Q: The target is a bacterial lipoyl-binding domain-containing protein.

Target sequence: MATDILLPKIGFSMTEAQIAEWLAEDGAQVEEGQPLYLLEADKSANEVESPASGTLRIIAQPGETYEVGTVLGTIE

Starting minibinder sequence: GEEIEVELLEVHDKYYIIRVVVRMVEPSGRVREPEWEVMVDKNGNIIGYLNASVEPGIERDFMYLKDRIEEKVKELIKNQ

The two are predicted to dock like this:
């Protein structure tokens, strides 16, 4: 069973954000609540936590901009 | 008790944006109405939220009410 990691809306006017960096490696075991990546939106950087425990599969690339709700990766 | 109201604001392919307002009456009789904008996936799982009112303790209020908010959200989106 896989859980999608969706880009969260962290600002009221926000429609997109940049992934500054991932804080865990592709294929790593992660736990629910563990910081996974830094999201840069509207001049601020925010740690985003894993929504589930499991194996991280990274899809989104650092330095790229994605719309709110884009699948950034999965937890399997 | 607490009264939770939810309102569907946006419908997207993979998620919803939902307005949540809770009316809380403290033992002192003080009334507080914390408000959030909540992003949920199509199954009603909370992906993230924003504080939509300016109140001390609003983050703690959300964590306290999270399971009940999620129940109300799941009921709301069932009718979509």
């Amino acid at each position: 069973m896989a859980t999608d990691i969706l880009l969260p809306k962290i600002g009221f006017s926000m429609t997109e954000a940049q992934i500054a960096e991932w804080l865990a490696e592709d294929g790593a075991q992660v736990e629910e609540g563990q910081p996974l990546y830094l999201l840069e939106a509207d001049k601020s950087a925010n740690e985003v936590e894993s929504p589930a425990s499991g194996t991280l599969r990274i899809i989104a690339q650092p330095g790229e901009t994605y719309e709110v709700g884009t699948v950034l990766g999965t937890i399997e | 008790g607490e009264e939770i109201e939810v309102e569907l604001l946006e419908v997207h392919d993979k998620y919803y944006i939902i307005r949540v307002v809770v009316r809380m009456v403290e033992p002192s009789g003080r009334v507080r109405e914390p408000e959030w904008e909540v992003m949920v996936d199509k199954n009603g799982n909370i992906i993230g939220y924003l504080n939509a009112s300016v109140e001390p303790g609003i983050e703690r209020d959300f964590m306290y009410l999270k399971d009940r908010i999620e129940e109300k959200v799941k009921e709301l989106i069932k009718n979509q």

A: All structures and outcomes discussed here are computed predictions, with no experimental check behind them.

Q: Does the binder substitution Y15→L leave predicted affinity intact?

A: No, predicted affinity drops, so the starting design remains the baseline. The second strand trades an aromatic ring and its hydroxyl for a smaller aliphatic side chain. Neither version is placed on the target with confidence, so no particular contact can be blamed.

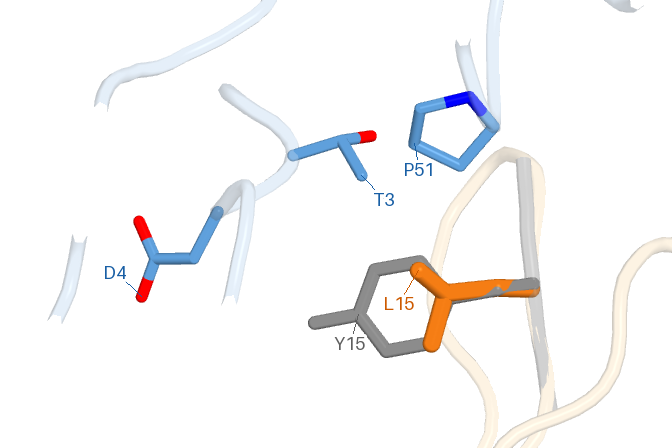
Y15→L with the old binder overlaid on the new pose, showing the old side chain in gray, the new in orange, and target T3, D4 and P51 in blue. Each close-up shows one of several predicted models, with close polar atoms joined by dashes; some don't hold up in repeat predictions, and the text doesn't count them.

Q: Is modelled binding enhanced in the M39→K/K66→I mutant?

A: No, it is predicted to diminish. The fourth strand gains a positive charge in place of methionine, while the helix loses one for a branched hydrophobic side chain. The docking is uncertain before and after, and the two effects cannot be separated.

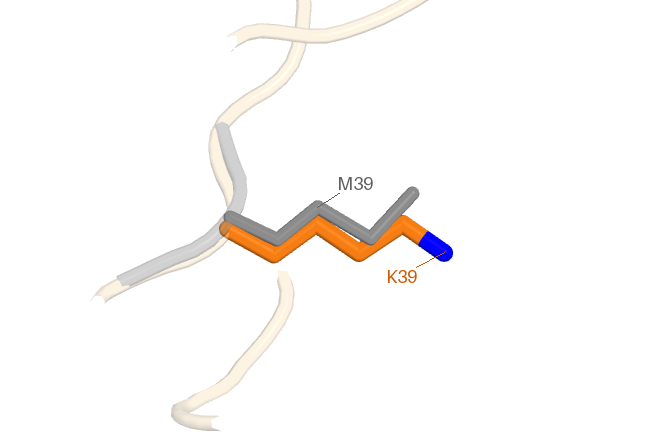
M39→K with the old binder overlaid on the new pose and no target residue near enough to draw.

Q: Is M39→R expected to hold the target more firmly than the baseline does?

A: No, less firmly in the prediction. Here a positive charge replaces the flexible, nonpolar methionine with nothing else changed. The position may prefer a hydrophobic side chain, though there is no reliable binding geometry to support that inference.

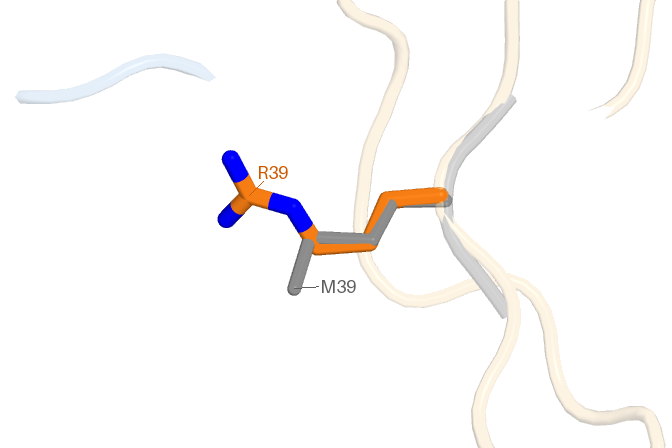
M39→R with the old binder superposed on the new pose and no target residue within drawing range.

Q: How would you categorise K14→L: predicted to enhance affinity, reduce it or be neutral?

A: About neutral in the prediction, and the baseline keeps its lysine. Leucine removes a positive charge from the second strand and adds nonpolar surface, but the binder still finds no well-defined place on the target.

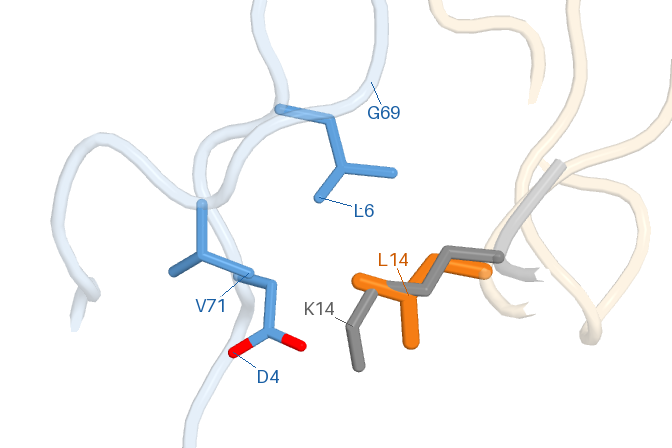
K14→L with target D4, L6, G69 and V71.

Q: Should E37→F be considered a downgrade from the baseline?

A: Yes, a predicted downgrade. An acidic side chain on the fourth strand becomes a bulky ring that cannot form a salt bridge. Both complexes are too uncertain to show whether that is the cause.

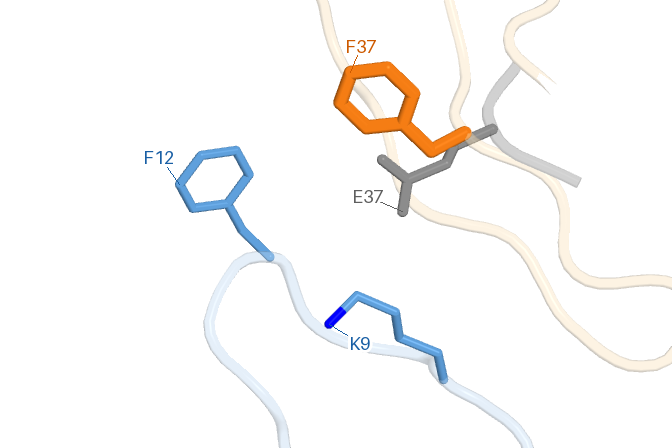
E37→F with target K9 and F12.

Q: Is the computed effect of E37→Q on affinity enhancing, neutral or detrimental?

A: Neutral, as computed, so it is not adopted. Glutamine keeps the shape and polarity of glutamate without the charge, which may be why it is tolerated better than phenylalanine. The binder's placement remains unresolved.

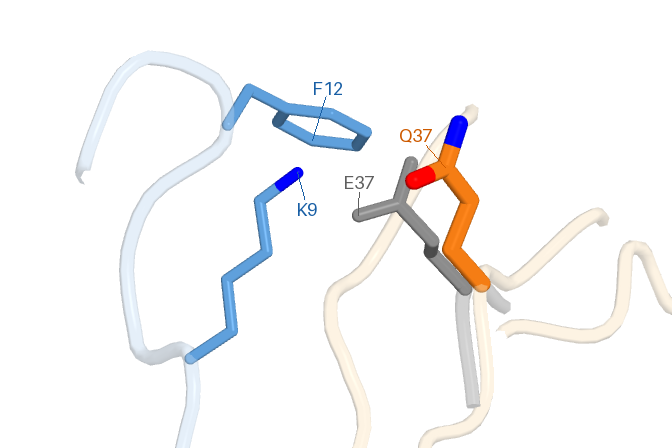
E37→Q with target K9 and F12.

Q: Does predicted affinity stay intact with E37→D/I47→T?

A: No, it is predicted to fall. Aspartate keeps the negative charge on a shorter arm, and threonine makes a fifth-strand position smaller and more polar. Either could be responsible, and no dependable contacts help to decide.

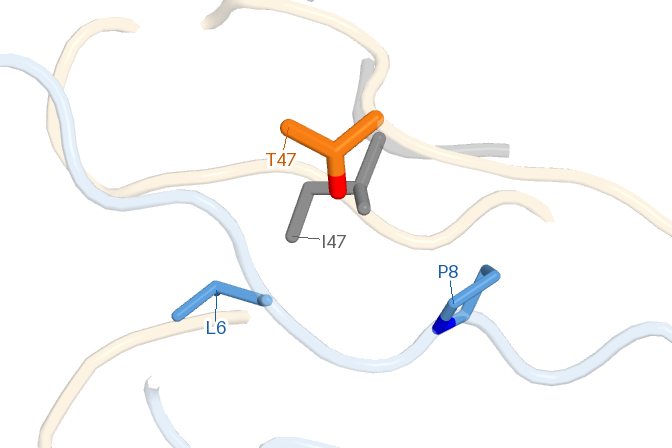
I47→T with target L6 and P8.

Q: Does I17→V/E37→I enhance modelled binding?

A: No, modelled binding is diminished. Valine trims a carbon from the second strand, and isoleucine makes position 37 hydrophobic. The result resembles E37→F, but with a second substitution and no settled pose, it cannot be pinned on position 37.

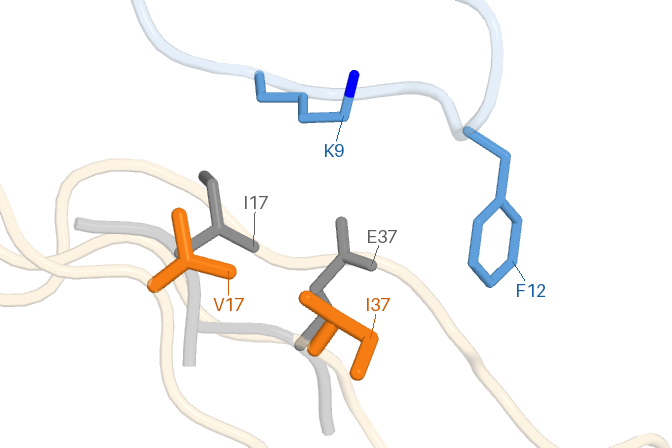
I17→V/E37→I with target K9 and F12.

Q: I'm curious whether L50→K is predicted to grip the target more firmly than the baseline.

A: No, the predicted grip is less firm. A hydrophobic side chain on the fifth strand becomes long and charged. Nonpolar surface may be useful here, although neither binder docks clearly enough to show what it would meet.

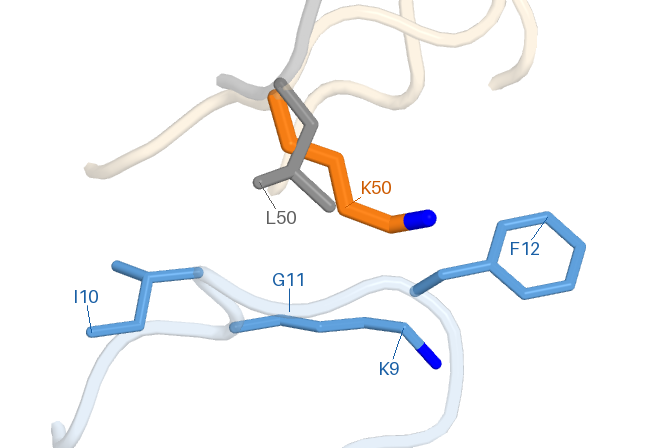
L50→K with target K9, I10, G11 and F12.

Q: Which category fits M39→R/D41→K in the predictions: affinity-enhancing, affinity-reducing or affinity-neutral?

A: It is predicted to be affinity-reducing. The fourth strand gains a positive charge, and the following loop switches a negative one to positive. The pose stays doubtful, and since M39→R is unfavorable alone, this says little about D41→K.

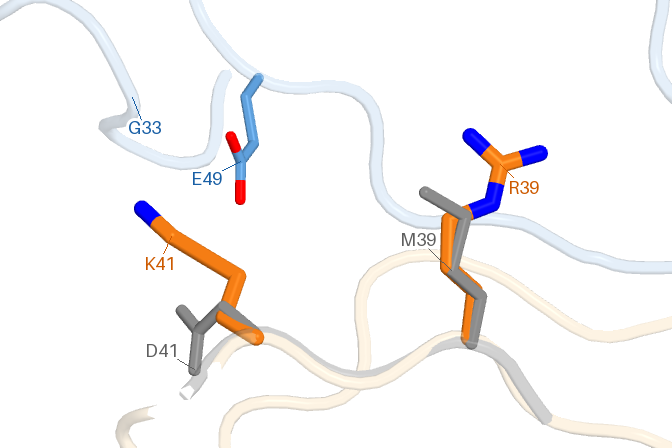
M39→R/D41→K with the old binder overlaid on the new pose, alongside target G33 and E49.

Q: Does K14→V/Y15→R count as a downgrade?

A: Yes, the prediction puts it below the baseline. The positive charge moves one place along the second strand, a valine appears and the aromatic ring goes. Y15→L also removes that ring and fares worse, which hints that it matters, but there are no trustworthy contacts to confirm this.

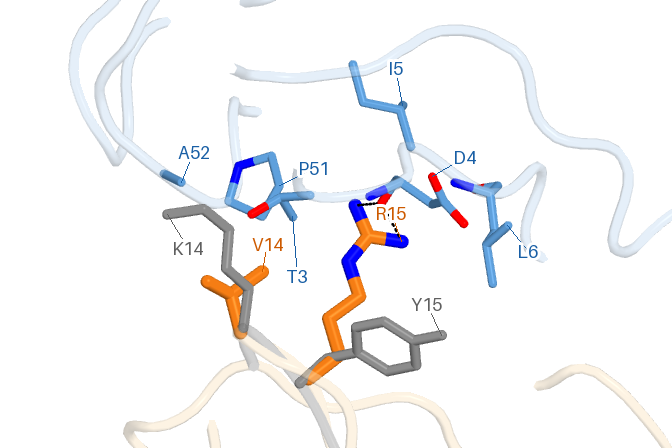
K14→V/Y15→R with the old binder overlaid on the new pose, alongside target T3 to L6, P51 and A52.

Q: How would you classify the modelled effect of K14→D/L50→V on affinity?

A: Detrimental, as modelled. The charge at binder position 14 is reversed, and the hydrophobic side chain at 50 shrinks. With the docking undetermined in both designs, their shares in the loss are unknown.

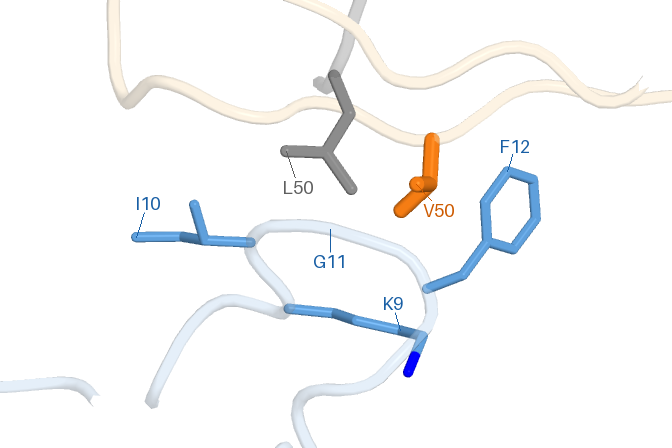
L50→V with target K9, I10, G11 and F12.

Q: Does D41→I preserve the expected affinity?

A: No, expected affinity drops, and the starting design is still the baseline. Aspartate often stabilises loops by hydrogen bonding to nearby backbone, which an isoleucine side chain cannot do. That is only a possible cause, as neither version gives a credible interface.

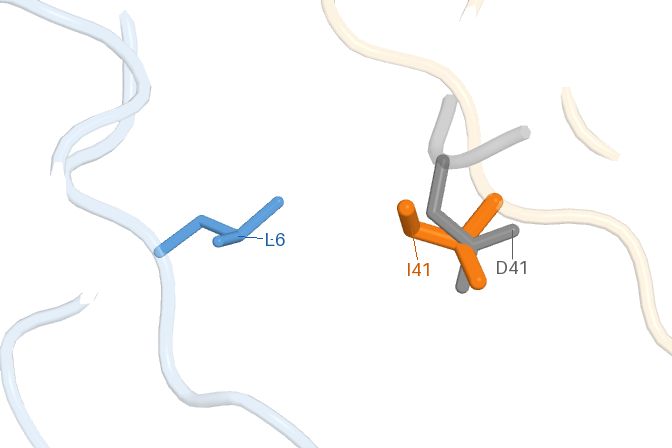
D41→I with target L6.

Q: Is predicted binding enhanced by E5→S/L50→F?

A: Yes, predicted binding is greatly enhanced, and this mutant becomes the baseline with both substitutions. The previously uncertain binder now has a defined position. Its F50, on the fifth strand, lies against K9, I10, G11 and F12 in a target loop, while S5, on the first strand, makes no consistent contact with the target.

A broad, flat ring plausibly suits this loop, where glycine leaves the backbone accessible between hydrophobic neighbours. That would fit the poorer results with lysine at 50 and with the valine-containing pair. The contacts point toward F50, but neither substitution is tested alone, so the gain belongs to the two together.

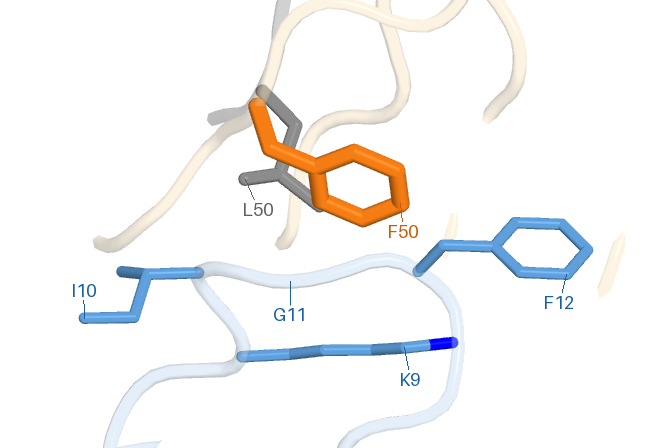
L50→F with target K9, I10, G11 and F12.

Q: Is the target expected to be held more firmly with G48→S than by this new baseline?

A: Yes, more firmly in the prediction, and S48 is carried forward. Glycine at this fifth-strand position only grazes target P8, K9 and I10, whereas serine hydrogen bonds to the backbone of target K9. Elsewhere, binder Y15 gains a hydrogen bond to the backbone of target V68, and binder I47 comes to rest against target P8.

Serine seems small enough to fit beside the loop while offering its backbone a polar partner. Replacing a flexible glycine may also steady the strand.

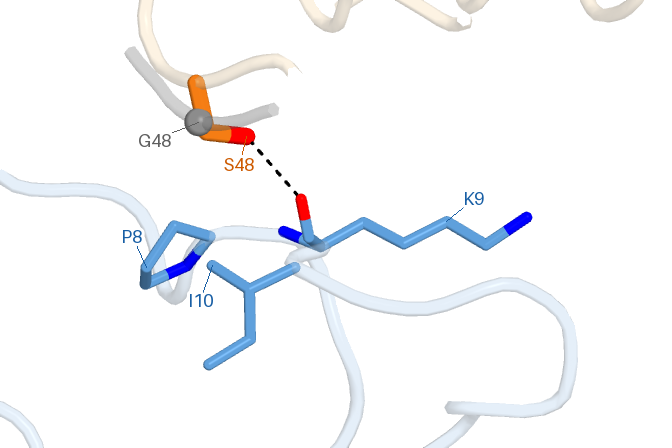
G48→S with target P8, K9 and I10.

Q: Would you categorise A52→Y as raising predicted affinity, lowering it or neither?

A: Neither: predicted affinity is about the same, so alanine stays. In the baseline this loop residue has no persistent contact with the target, while tyrosine reaches target F12. Binder F50 already touches that ring, so perhaps a second aromatic partner adds little. A new contact is not automatically an improvement.

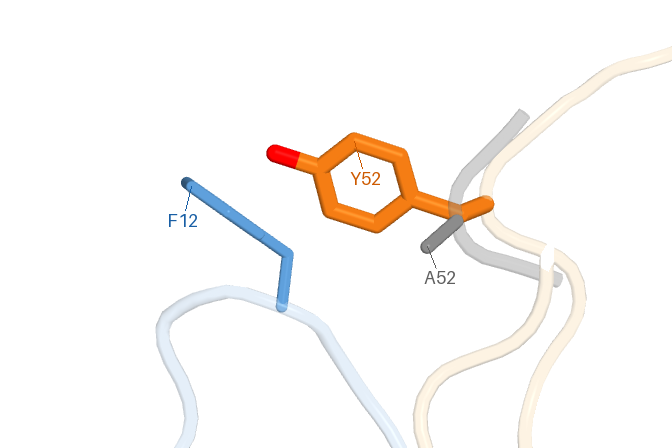
A52→Y with target F12.

Q: Should Y15→F be regarded as a downgrade?

A: No, it is essentially a lateral move in the prediction, and the baseline keeps Y15. The tyrosine sits against target L6, V68 and G69 and hydrogen bonds to the V68 backbone. Phenylalanine still meets V68 and G69 but loses the hydrogen bond and the L6 contact, and binder I47 no longer rests on target P8.

These losses cost little, suggesting that the ring matters more than its hydroxyl. That agrees with the poorer leucine and arginine mutants, though both come from the starting design and the arginine is part of a pair.

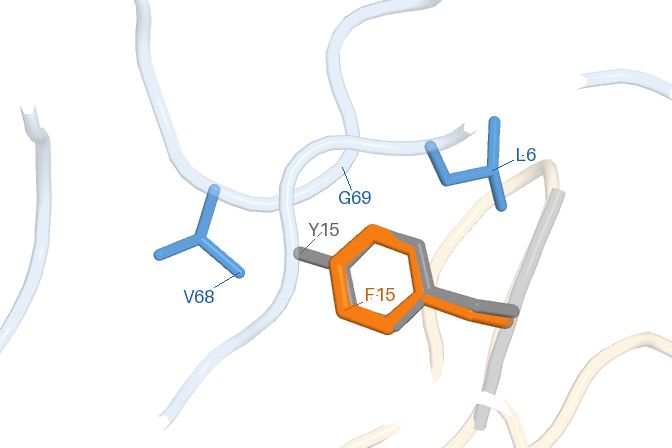
Y15→F with target L6, V68 and G69.

Q: Classify the predicted effect of K66→R on affinity: enhancing, neutral or detrimental?

A: Enhancing, as predicted, and R66 joins the baseline. Neither lysine nor arginine at this helix position touches the target consistently, so the contacts do not explain the gain. Arginine keeps the charge and offers more hydrogen-bond donors, which might help within the binder itself. The earlier K66→I removes that charge, but its pairing with M39→K prevents a clean comparison.

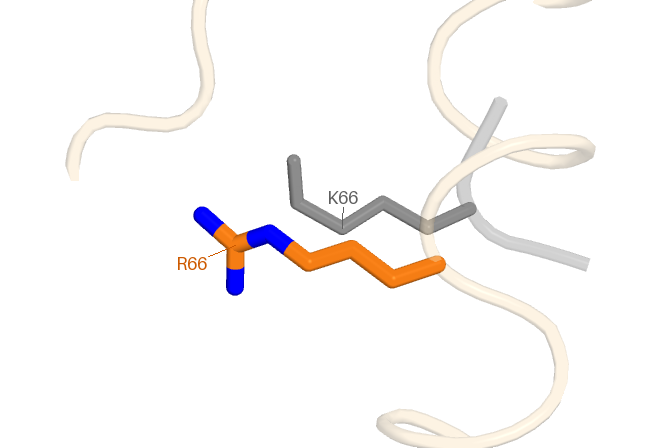
K66→R with no target residue close enough to be shown.

Q: Which design is best overall?

A: The one carrying E5→S/G48→S/L50→F/K66→R, which is predicted to bind far better than the start and has a confidently modelled interface.

Its sequence: GEEISVELLEVHDKYYIIRVVVRMVEPSGRVREPEWEVMVDKNGNIISYFNASVEPGIERDFMYLRDRIEEKVKELIKNQ

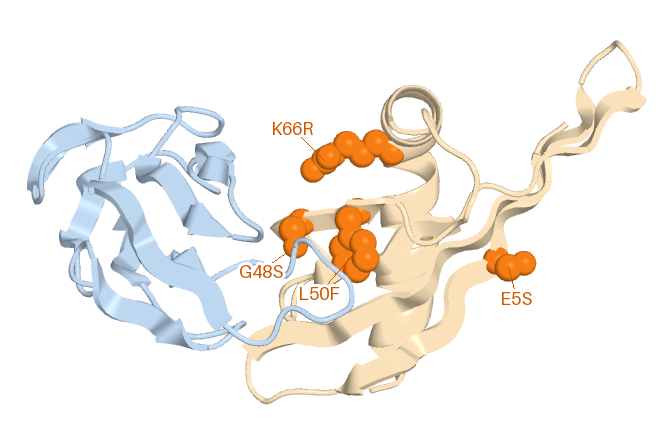
The whole final complex, with the target in pale blue, the binder in pale orange and the side chains that differ from the start as orange spheres.

Q: What does this target want from a binder?

A: The predictions favor a sheet face that covers the target loop from P8 to F12 and the nearby surface at L6, V68, G69 and V71. Against the loop, they favor an aromatic ring at binder position 50 and a small hydrogen-bonding side chain at 48 to meet the backbone of target K9. Alanine suffices at 52, where it touches target F12 in the final complex.

Nonpolar contacts continue from there. Binder I47 lies against target L6 and P8, binder M39 against target P8, K9 and V68, and binder Y15 against target L6, V68 and G69. Phenylalanine serves about as well at 15, and the tyrosine's hydrogen bond is not seen in the final complex.

Binder K14 forms a salt bridge with target D4 while touching L6 and V71, and binder E37 pairs with target K9. Whether those charges are needed is open, since K14→L and E37→Q are neutral in the poorly placed starting design. Away from the interface, arginine is favored over lysine at 66.

The predictions argue against leucine at binder position 15, phenylalanine at 37, arginine at 39, isoleucine at 41 and lysine at 50, each unfavorable alone in the starting design. Shrinking 47 or 50 and reversing the charge at 14 also look unpromising, though that evidence comes only from paired substitutions.